Scientist: The target is an archaeal DUF309 domain-containing protein: MTTPLPLNDVEMALLMVGISEFNNGRYWQAHEEWEDLWKRLKVDFPEPQYKALQGLIQCAALLYQYQKENPRGVSNMWSKLCEKMGRPGNLKFTYLWGIDVGHLLAKIESYFIAANNADWNLNCNLVQIHLSEELKVDGI

The starting nanobody, numbered sequentially, is: QVQLVESGGGLVRTGGSLRLSCAASGSVTSKSVFKWYRQAPGLQREWIATIINKEAILYASSVEGRFTGSRENEETVYLYLNNLEPEDTAVYYCEVILWPTVPAYWGQGTQVTVSS

Backbone model:
């Protein structure tokens, strides 16, 4: 697995702002905040950085489309985010800037499955992103 | 478990200046991110600035060049409002986003009124 490079303070702050919007169920706003971060990363390229962020943007877009009861939108976003981040059980990276990608994708997959069964009753706010400190040794 | 208190609002004439303060109490650290918003009557909340640290501050295009943010320390940020116009009349709010769990807390707001 390839791990994207660490974010600088400005980039991490933009990530945090988007996570706050995401955790409050404002998925379109989270998408917009992370697009501002993506624009900064794209200028300075490395590819793993901006591809990983595209995956996060697509997680937010998926939940937005789920709220709109748009099954094609959900399926399109699921396909795109898996290209960026991998699938549950075969991830391209384990952590993304302190985010547990495996846990996030497992939660998002439930919404993809539900949408494919025309089940729009899941509460999207149950998907919460929490940052971990990678310097906490021994996986706690 | 964080309380925010905004202050420094008031009545000022067009072209005037004010300094707004936001003081946090509780579990705020140097990694916490402060934001300023404003809300005029009947309008949506508008983002003004994001104060990351002493050197890294982002501004909305509508206020860039007129408003200046600063971070005094871990618990206190300022917003300097210059060349105020009647359109700047609003309640100004401070928000803090904590690390690492990323909860957000809001203050009660401080009124800024700009008279012609």
């Amino acid at each position: 697995m390839t791990t994207p490079l660490p974010l600088n303070d400005v980039e991490m702050a933009l990530l945090m702002v988007g996570i706050s919007e995401f955790n409050n169920g404002r998925y379109w706003q989270a998408h917009e905040e992370w697009e501002d971060l993506w624009k900064r990363l794209k200028v300075d390229f490395p590819e793993p950085q901006y591809k990983a962020l595209q995956g996060l943007i697509q997680c937010a877009a998926l939940l937005y489309q789920y709220q709109k009861e748009n099954p094609r939108g959900v399926s399109n976003m699921w396909s795109k985010l898996c290209e960026k981040m991998g699938r549950p059980g075969n991830l391209k990276f384990t952590y993304l800037w302190g985010i547990d990608v495996g846990h996030l994708l497992a939660k998002i997959e439930s919404y993809f499955i539900a949408a494919n069964n025309a089940d729009w009753n899941l509460n999207c706010n149950l998907v919460q992103i929490h940052l971990s400190e990678e310097l906490k040794v021994d996986g706690i | 478990q964080v309380q925010l208190v905004e202050s420094g609002g008031g009545l000022v004439r067009t072209g005037g200046s004010l300094r707004l303060s936001c003081a946090a109490s509780g579990s705020v650290t140097s990694k916490s991110v402060f934001k300023w918003y404003r809300q005029a009557p009947g309008l949506q909340r508008e983002w003004i600035a994001t104060i990351i640290n002493k050197e890294a501050i982002l501004y909305a295009s509508s206020v860039e060049g007129r408003f200046t943010g600063s971070r005094e320390n871990e618990e206190t940020v300022y917003l300097y409002l210059n060349n105020l116009e009647p359109e700047d009349t609003a309640v100004y709010y401070c928000e803090v986003i904590l690390w690492p769990t990323v909860p957000a807390y809001w203050g009660q707001g401080t009124q800024v009124t700009v008279s012609s």

Colleague: All structures and binding effects here are inferred by computation, not observed.

Scientist: What does A56S/I97T do in the first round?

Colleague: In the binder, CDR2's A56 grazes target V10, and CDR3's I97 rests on target V17 and S20. The pair underperforms the start in silico and is dropped. No reliable pose emerges. Threonine may be too small or polar at 97, but neither replacement is isolated.

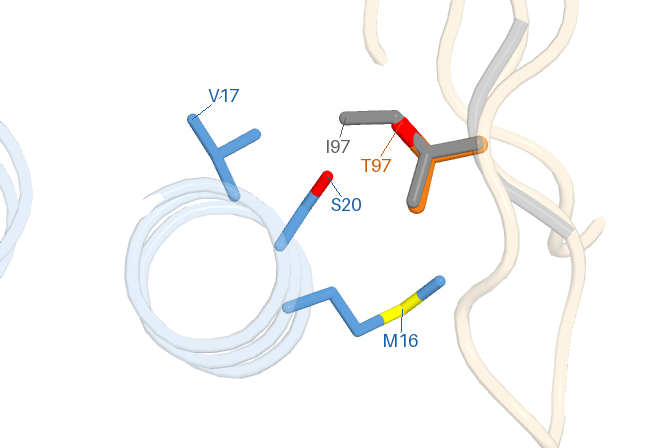
I97T near target M16, V17 and S20, with the old side chain gray, the new orange and target residues blue. These views use one predicted model apiece and draw its polar contacts as dashes; the text goes by what most predictions agree on, which may be fewer bonds.

Scientist: What about I52V, in CDR2?

Colleague: I52 lies against target V10 and A13. The variant is expected to be a weaker binder, so isoleucine stays. The pose is uncertain, but valine, one carbon smaller, may fill this nonpolar patch less well.

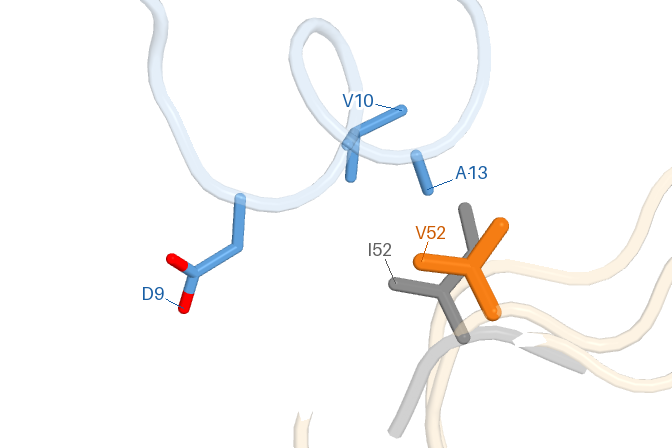
I52V beside target D9, V10 and A13.

Scientist: And L58G/L98N?

Colleague: L58 in CDR2 contacts target L14, while L98 in CDR3 brushes target M16. This underperforms in silico, leaving the start as the current lead. The binder cannot be placed confidently; losing either leucine's hydrophobic surface could matter.

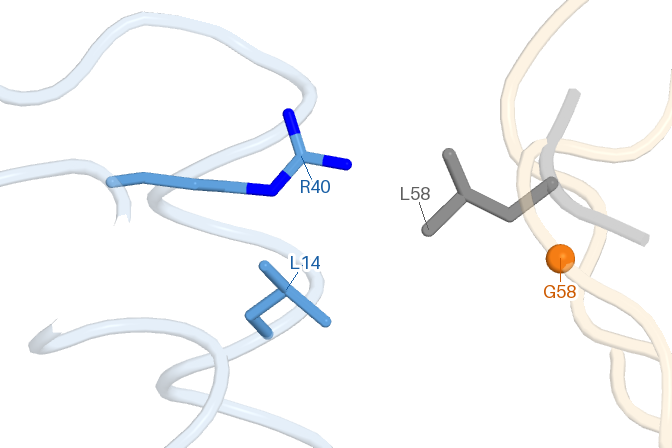
L58G with target L14 and R40.

Scientist: How does E95Q/P100W fare in CDR3?

Colleague: E95 just reaches target S20. P100 sits against target L131, their backbones sharing a hydrogen bond. A weaker binder is expected, and neither replacement is kept. Without a dependable pose, the contacts offer no explanation.

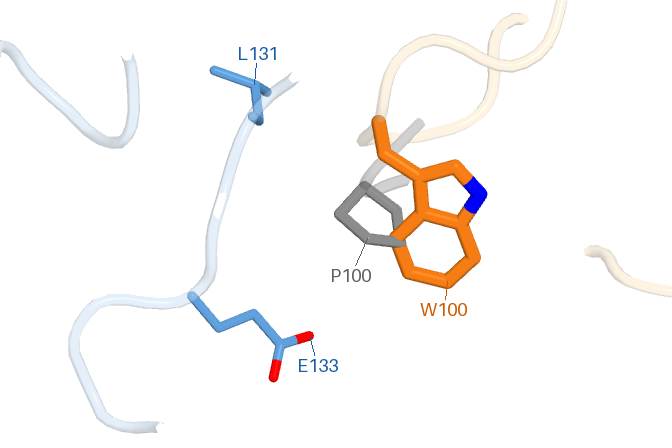
P100W near target L131 and E133, overlaid on the earlier design's pose.

Scientist: What happens with L58Q/I97Q?

Colleague: L58 meets target L14, and I97 meets target V17 and S20. The starting design outperforms this variant in silico and stays. The new contacts are unresolved, though polar amides may suit these largely nonpolar spots poorly.

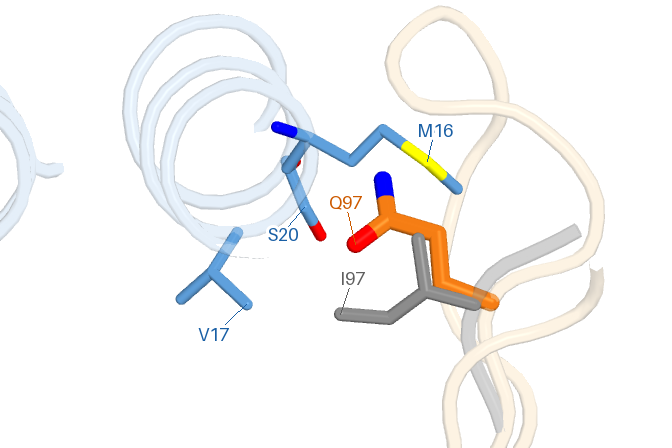
I97Q near target M16, V17 and S20, overlaid on the earlier design's pose.

Scientist: And I57V/V102A?

Colleague: I57 in CDR2 has no steady target contact; V102 in CDR3 touches target M16, I19, S20 and L131. The pair outperforms the start in silico and becomes the current lead. V57 also lacks a steady contact, while A102 keeps target I19 and S20 and adds a backbone hydrogen bond to S20. A smaller side chain may let the backbone approach, although I57V could contribute.

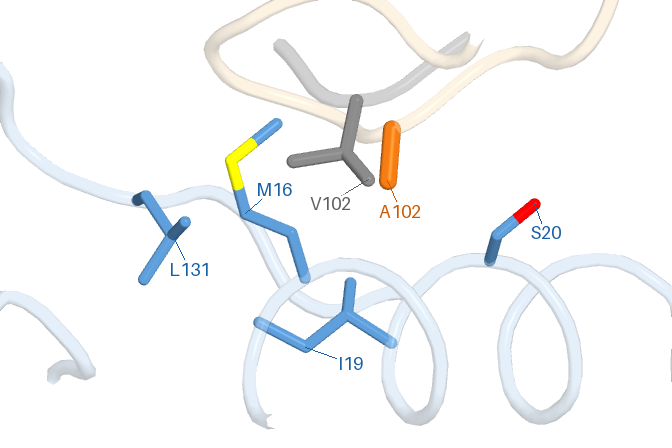
V102A among target M16, I19, S20 and L131.

Scientist: What does L58F/A102D do to that design?

Colleague: L58 now rests on target V10, and A102 has the contacts just described. The variant is expected to be a far weaker binder and is discarded. It has no trustworthy pose. Burying a charge beside target I19 could be costly, as could phenylalanine's bulk.

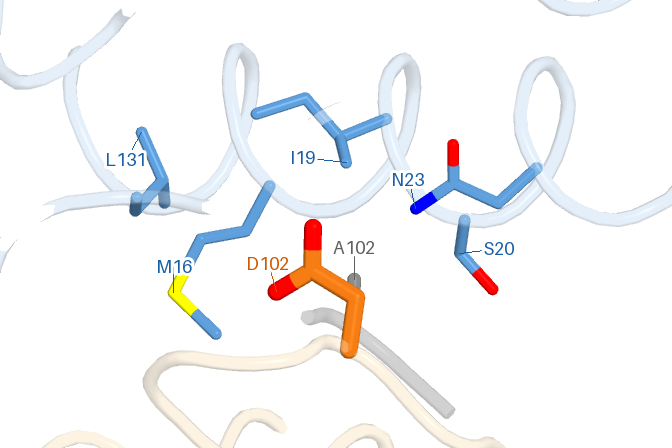
A102D near target M16, I19 and S20, overlaid on the earlier design's pose.

Scientist: What about P103Q?

Colleague: This CDR3 proline makes no lasting contact with the target. The replacement outperforms the current lead in silico and is carried forward. Q103 makes none either, but binder P100 gains contact with target E133. Removing proline's backbone constraint may let the loop settle differently.

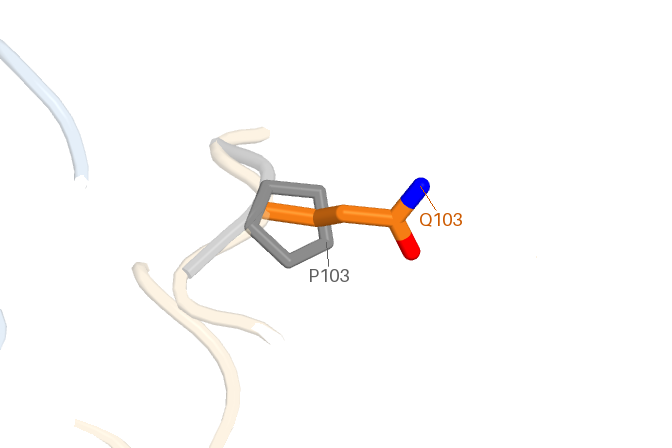
P103Q, with no target residue close enough to draw.

Scientist: How does T29N/A104N fare?

Colleague: T29 in CDR1 has no consistent target partner, and A104 in CDR3 skims target S20. This is expected to be a stronger binder, so both replacements join the current lead. N29 still has no steady partner, whereas N104 hydrogen-bonds to target N24. Asparagine can donate and accept such bonds, making this a plausible cause, though T29N's share is unknown.

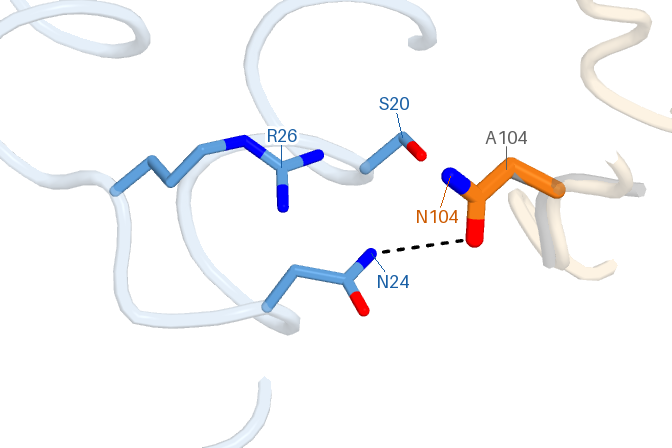
A104N beside target S20, N24 and R26.

Scientist: And a round with P100Y/N104L?

Colleague: P100 leans on target E133, and N104 bonds to target N24. In silico the pair underperforms by a wide margin and is set aside. Its placement is uncertain. Leucine's side chain cannot hydrogen-bond, and tyrosine may disturb the loop; either could be responsible.

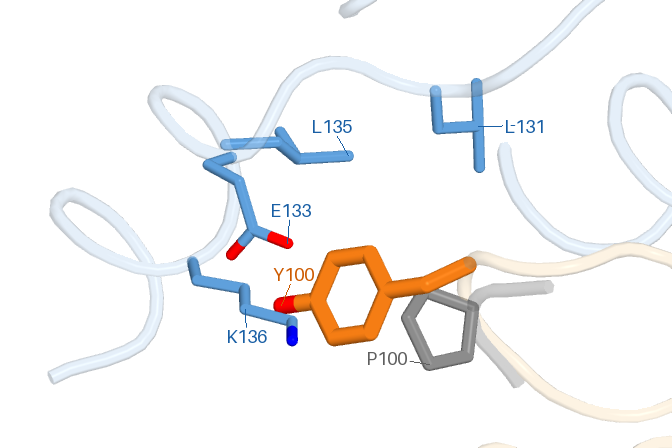
P100Y with target L131, E133, L135 and K136.

Scientist: What does P100R do alone?

Colleague: It replaces the proline against target E133. The result is expected to be a weaker binder, so proline stays. R100 touches target L131 and E133 and forms a backbone-to-backbone hydrogen bond with L131, but binder V33 and I97 both lose target M16. The local gain seems to cost hydrophobic packing elsewhere.

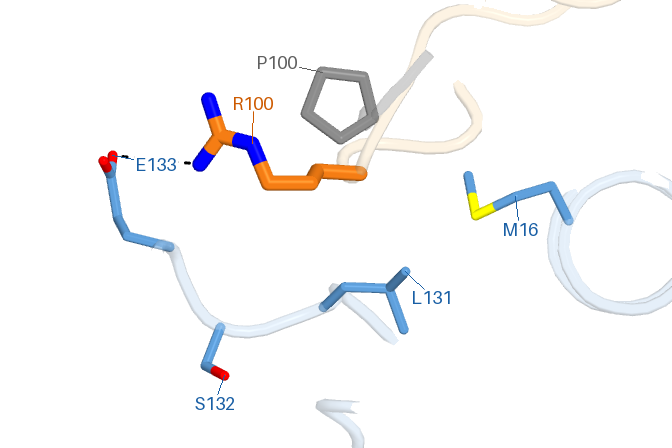
P100R with target M16, L131, S132 and E133.

Scientist: And I52L/P100R?

Colleague: I52 covers target V10 and A13, and P100 meets target E133. This heavily underperforms the current lead in silico and is dropped. L52 keeps the same partners, R100 repeats its contacts from the previous round, and binder V33 loses target M16. Since P100R alone costs less, leucine's different branching probably adds a penalty, though its contacts do not show why.

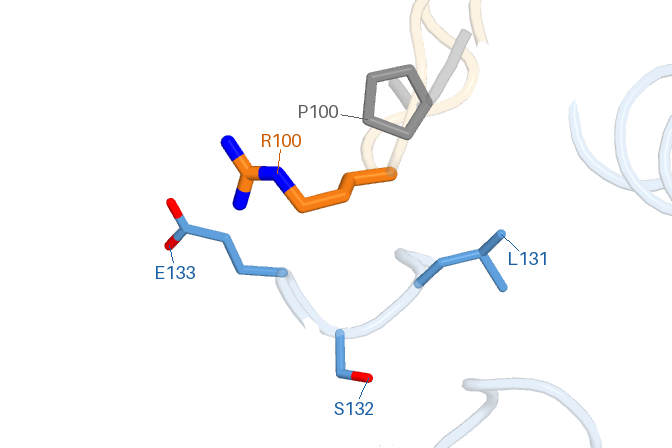
P100R beside target L131, S132 and E133.

Scientist: What about V33T/W99V?

Colleague: V33 in CDR1 nestles against target A13, M16 and V17; W99 in CDR3 spans target M12 and M16. A much weaker binder is expected, and the current lead stands. T33 retains only target V17, V99 only target M16, and binder I97 loses M16. Added polarity at 33 and lost bulk at 99 may each erode the hydrophobic interface.

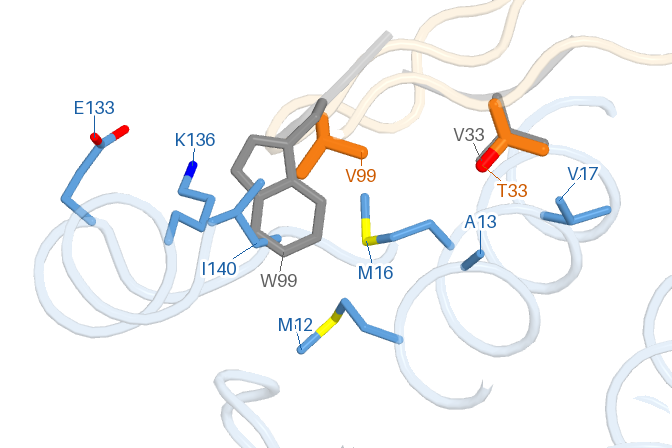
V33T/W99V with target M12, A13, M16 and V17.

Scientist: How does V33D/P100V do?

Colleague: V33 has those same three partners, and P100 contacts target E133. The variant greatly underperforms in silico and is not kept. No convincing pose appears. A carboxylate would probably fit badly on that nonpolar patch, though losing proline may also hurt.

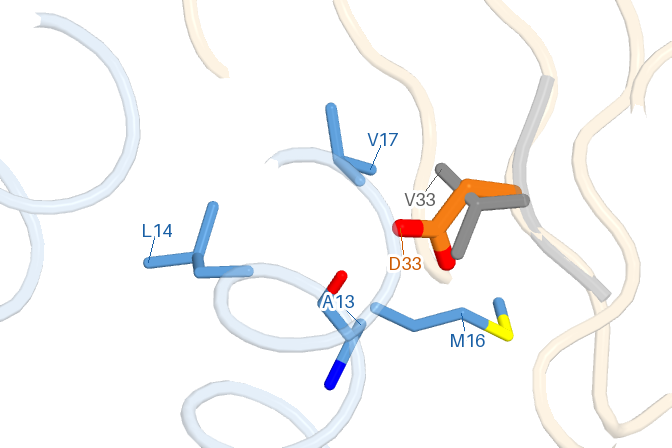
V33D near target A13, L14, M16 and V17, overlaid on the earlier design's pose.

Scientist: And I97G?

Colleague: In the current lead, I97 presses on target M16 and S20. With glycine, the design is expected to be a far weaker binder, so isoleucine remains. The pose is unresolved, but removing the side chain probably leaves a gap and loosens CDR3.

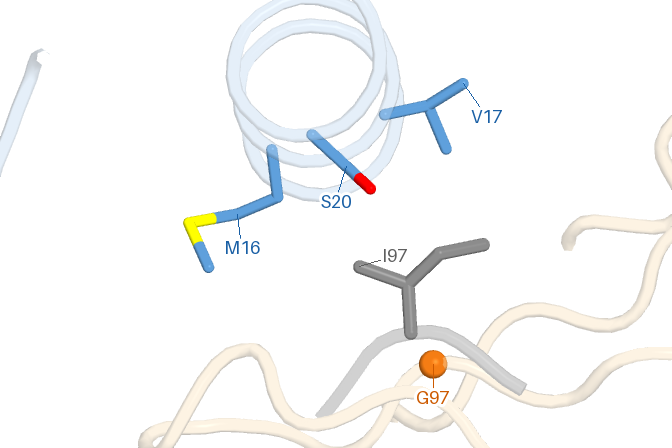
I97G beside target M16, V17 and S20.

Scientist: What comes of L98V/W99I?

Colleague: L98 lightly touches target M16, while W99 lies across target M12 and M16. The pair underperforms sharply in silico and is discarded. New contacts cannot be assigned reliably. Isoleucine may fail to replace tryptophan's broad ring against the methionines, but L98V could share the blame.

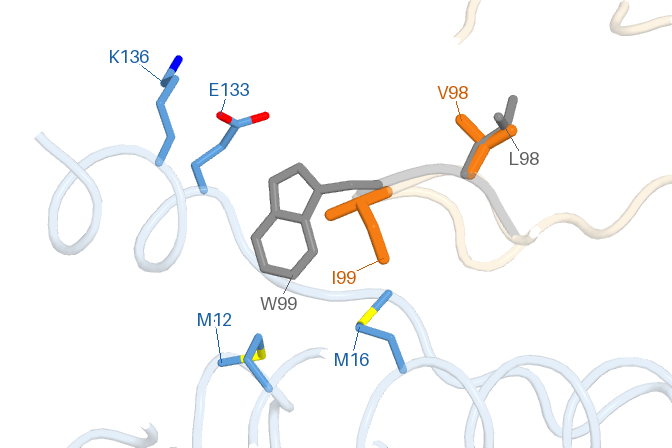
L98V/W99I with target M12, M16, E133 and K136.

Scientist: Which design is best overall?

Colleague: The one carrying T29N/I57V/V102A/P103Q/A104N. It is expected to be a far stronger binder than the start, with moderate confidence in its modelled interface.

Its sequence is: QVQLVESGGGLVRTGGSLRLSCAASGSVNSKSVFKWYRQAPGLQREWIATIINKEAVLYASSVEGRFTGSRENEETVYLYLNNLEPEDTAVYYCEVILWPTAQNYWGQGTQVTVSS

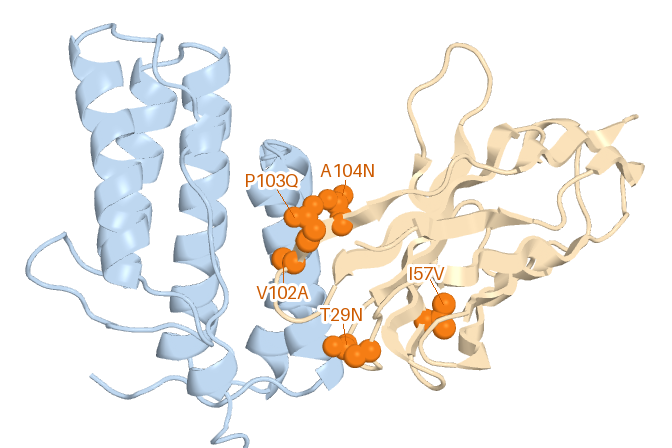
The whole final complex, with the target pale blue, the binder pale orange and side chains that differ from the start as orange spheres.

Scientist: So what does this target want from a binder?

Colleague: The predictions favor hydrophobic coverage of its helical surface: binder V33 on target A13, M16 and V17, I52 on target V10 and A13, I97 on target M16 and S20, and the large aromatic W99 on target M12 and M16. Binder K35 touches target V17 and forms a salt bridge with target E33, while binder E95 sits near the like-charged target E21; neither is probed alone.

Along CDR3, they favor proline at 100 against target E133 and glutamine over proline at 103. They also support a small alanine at 102 by target I19 and S20, and a hydrogen-bonding asparagine at 104 facing target N24, although each arrives with another replacement.

They disfavor shrinking or reshaping binder I52, stripping I97's side chain, and gaining local contacts at the expense of target M16. On the evidence of paired replacements only, they also argue against polar residues at binder 33 or 97, smaller ones at 99, and a negative charge at 102.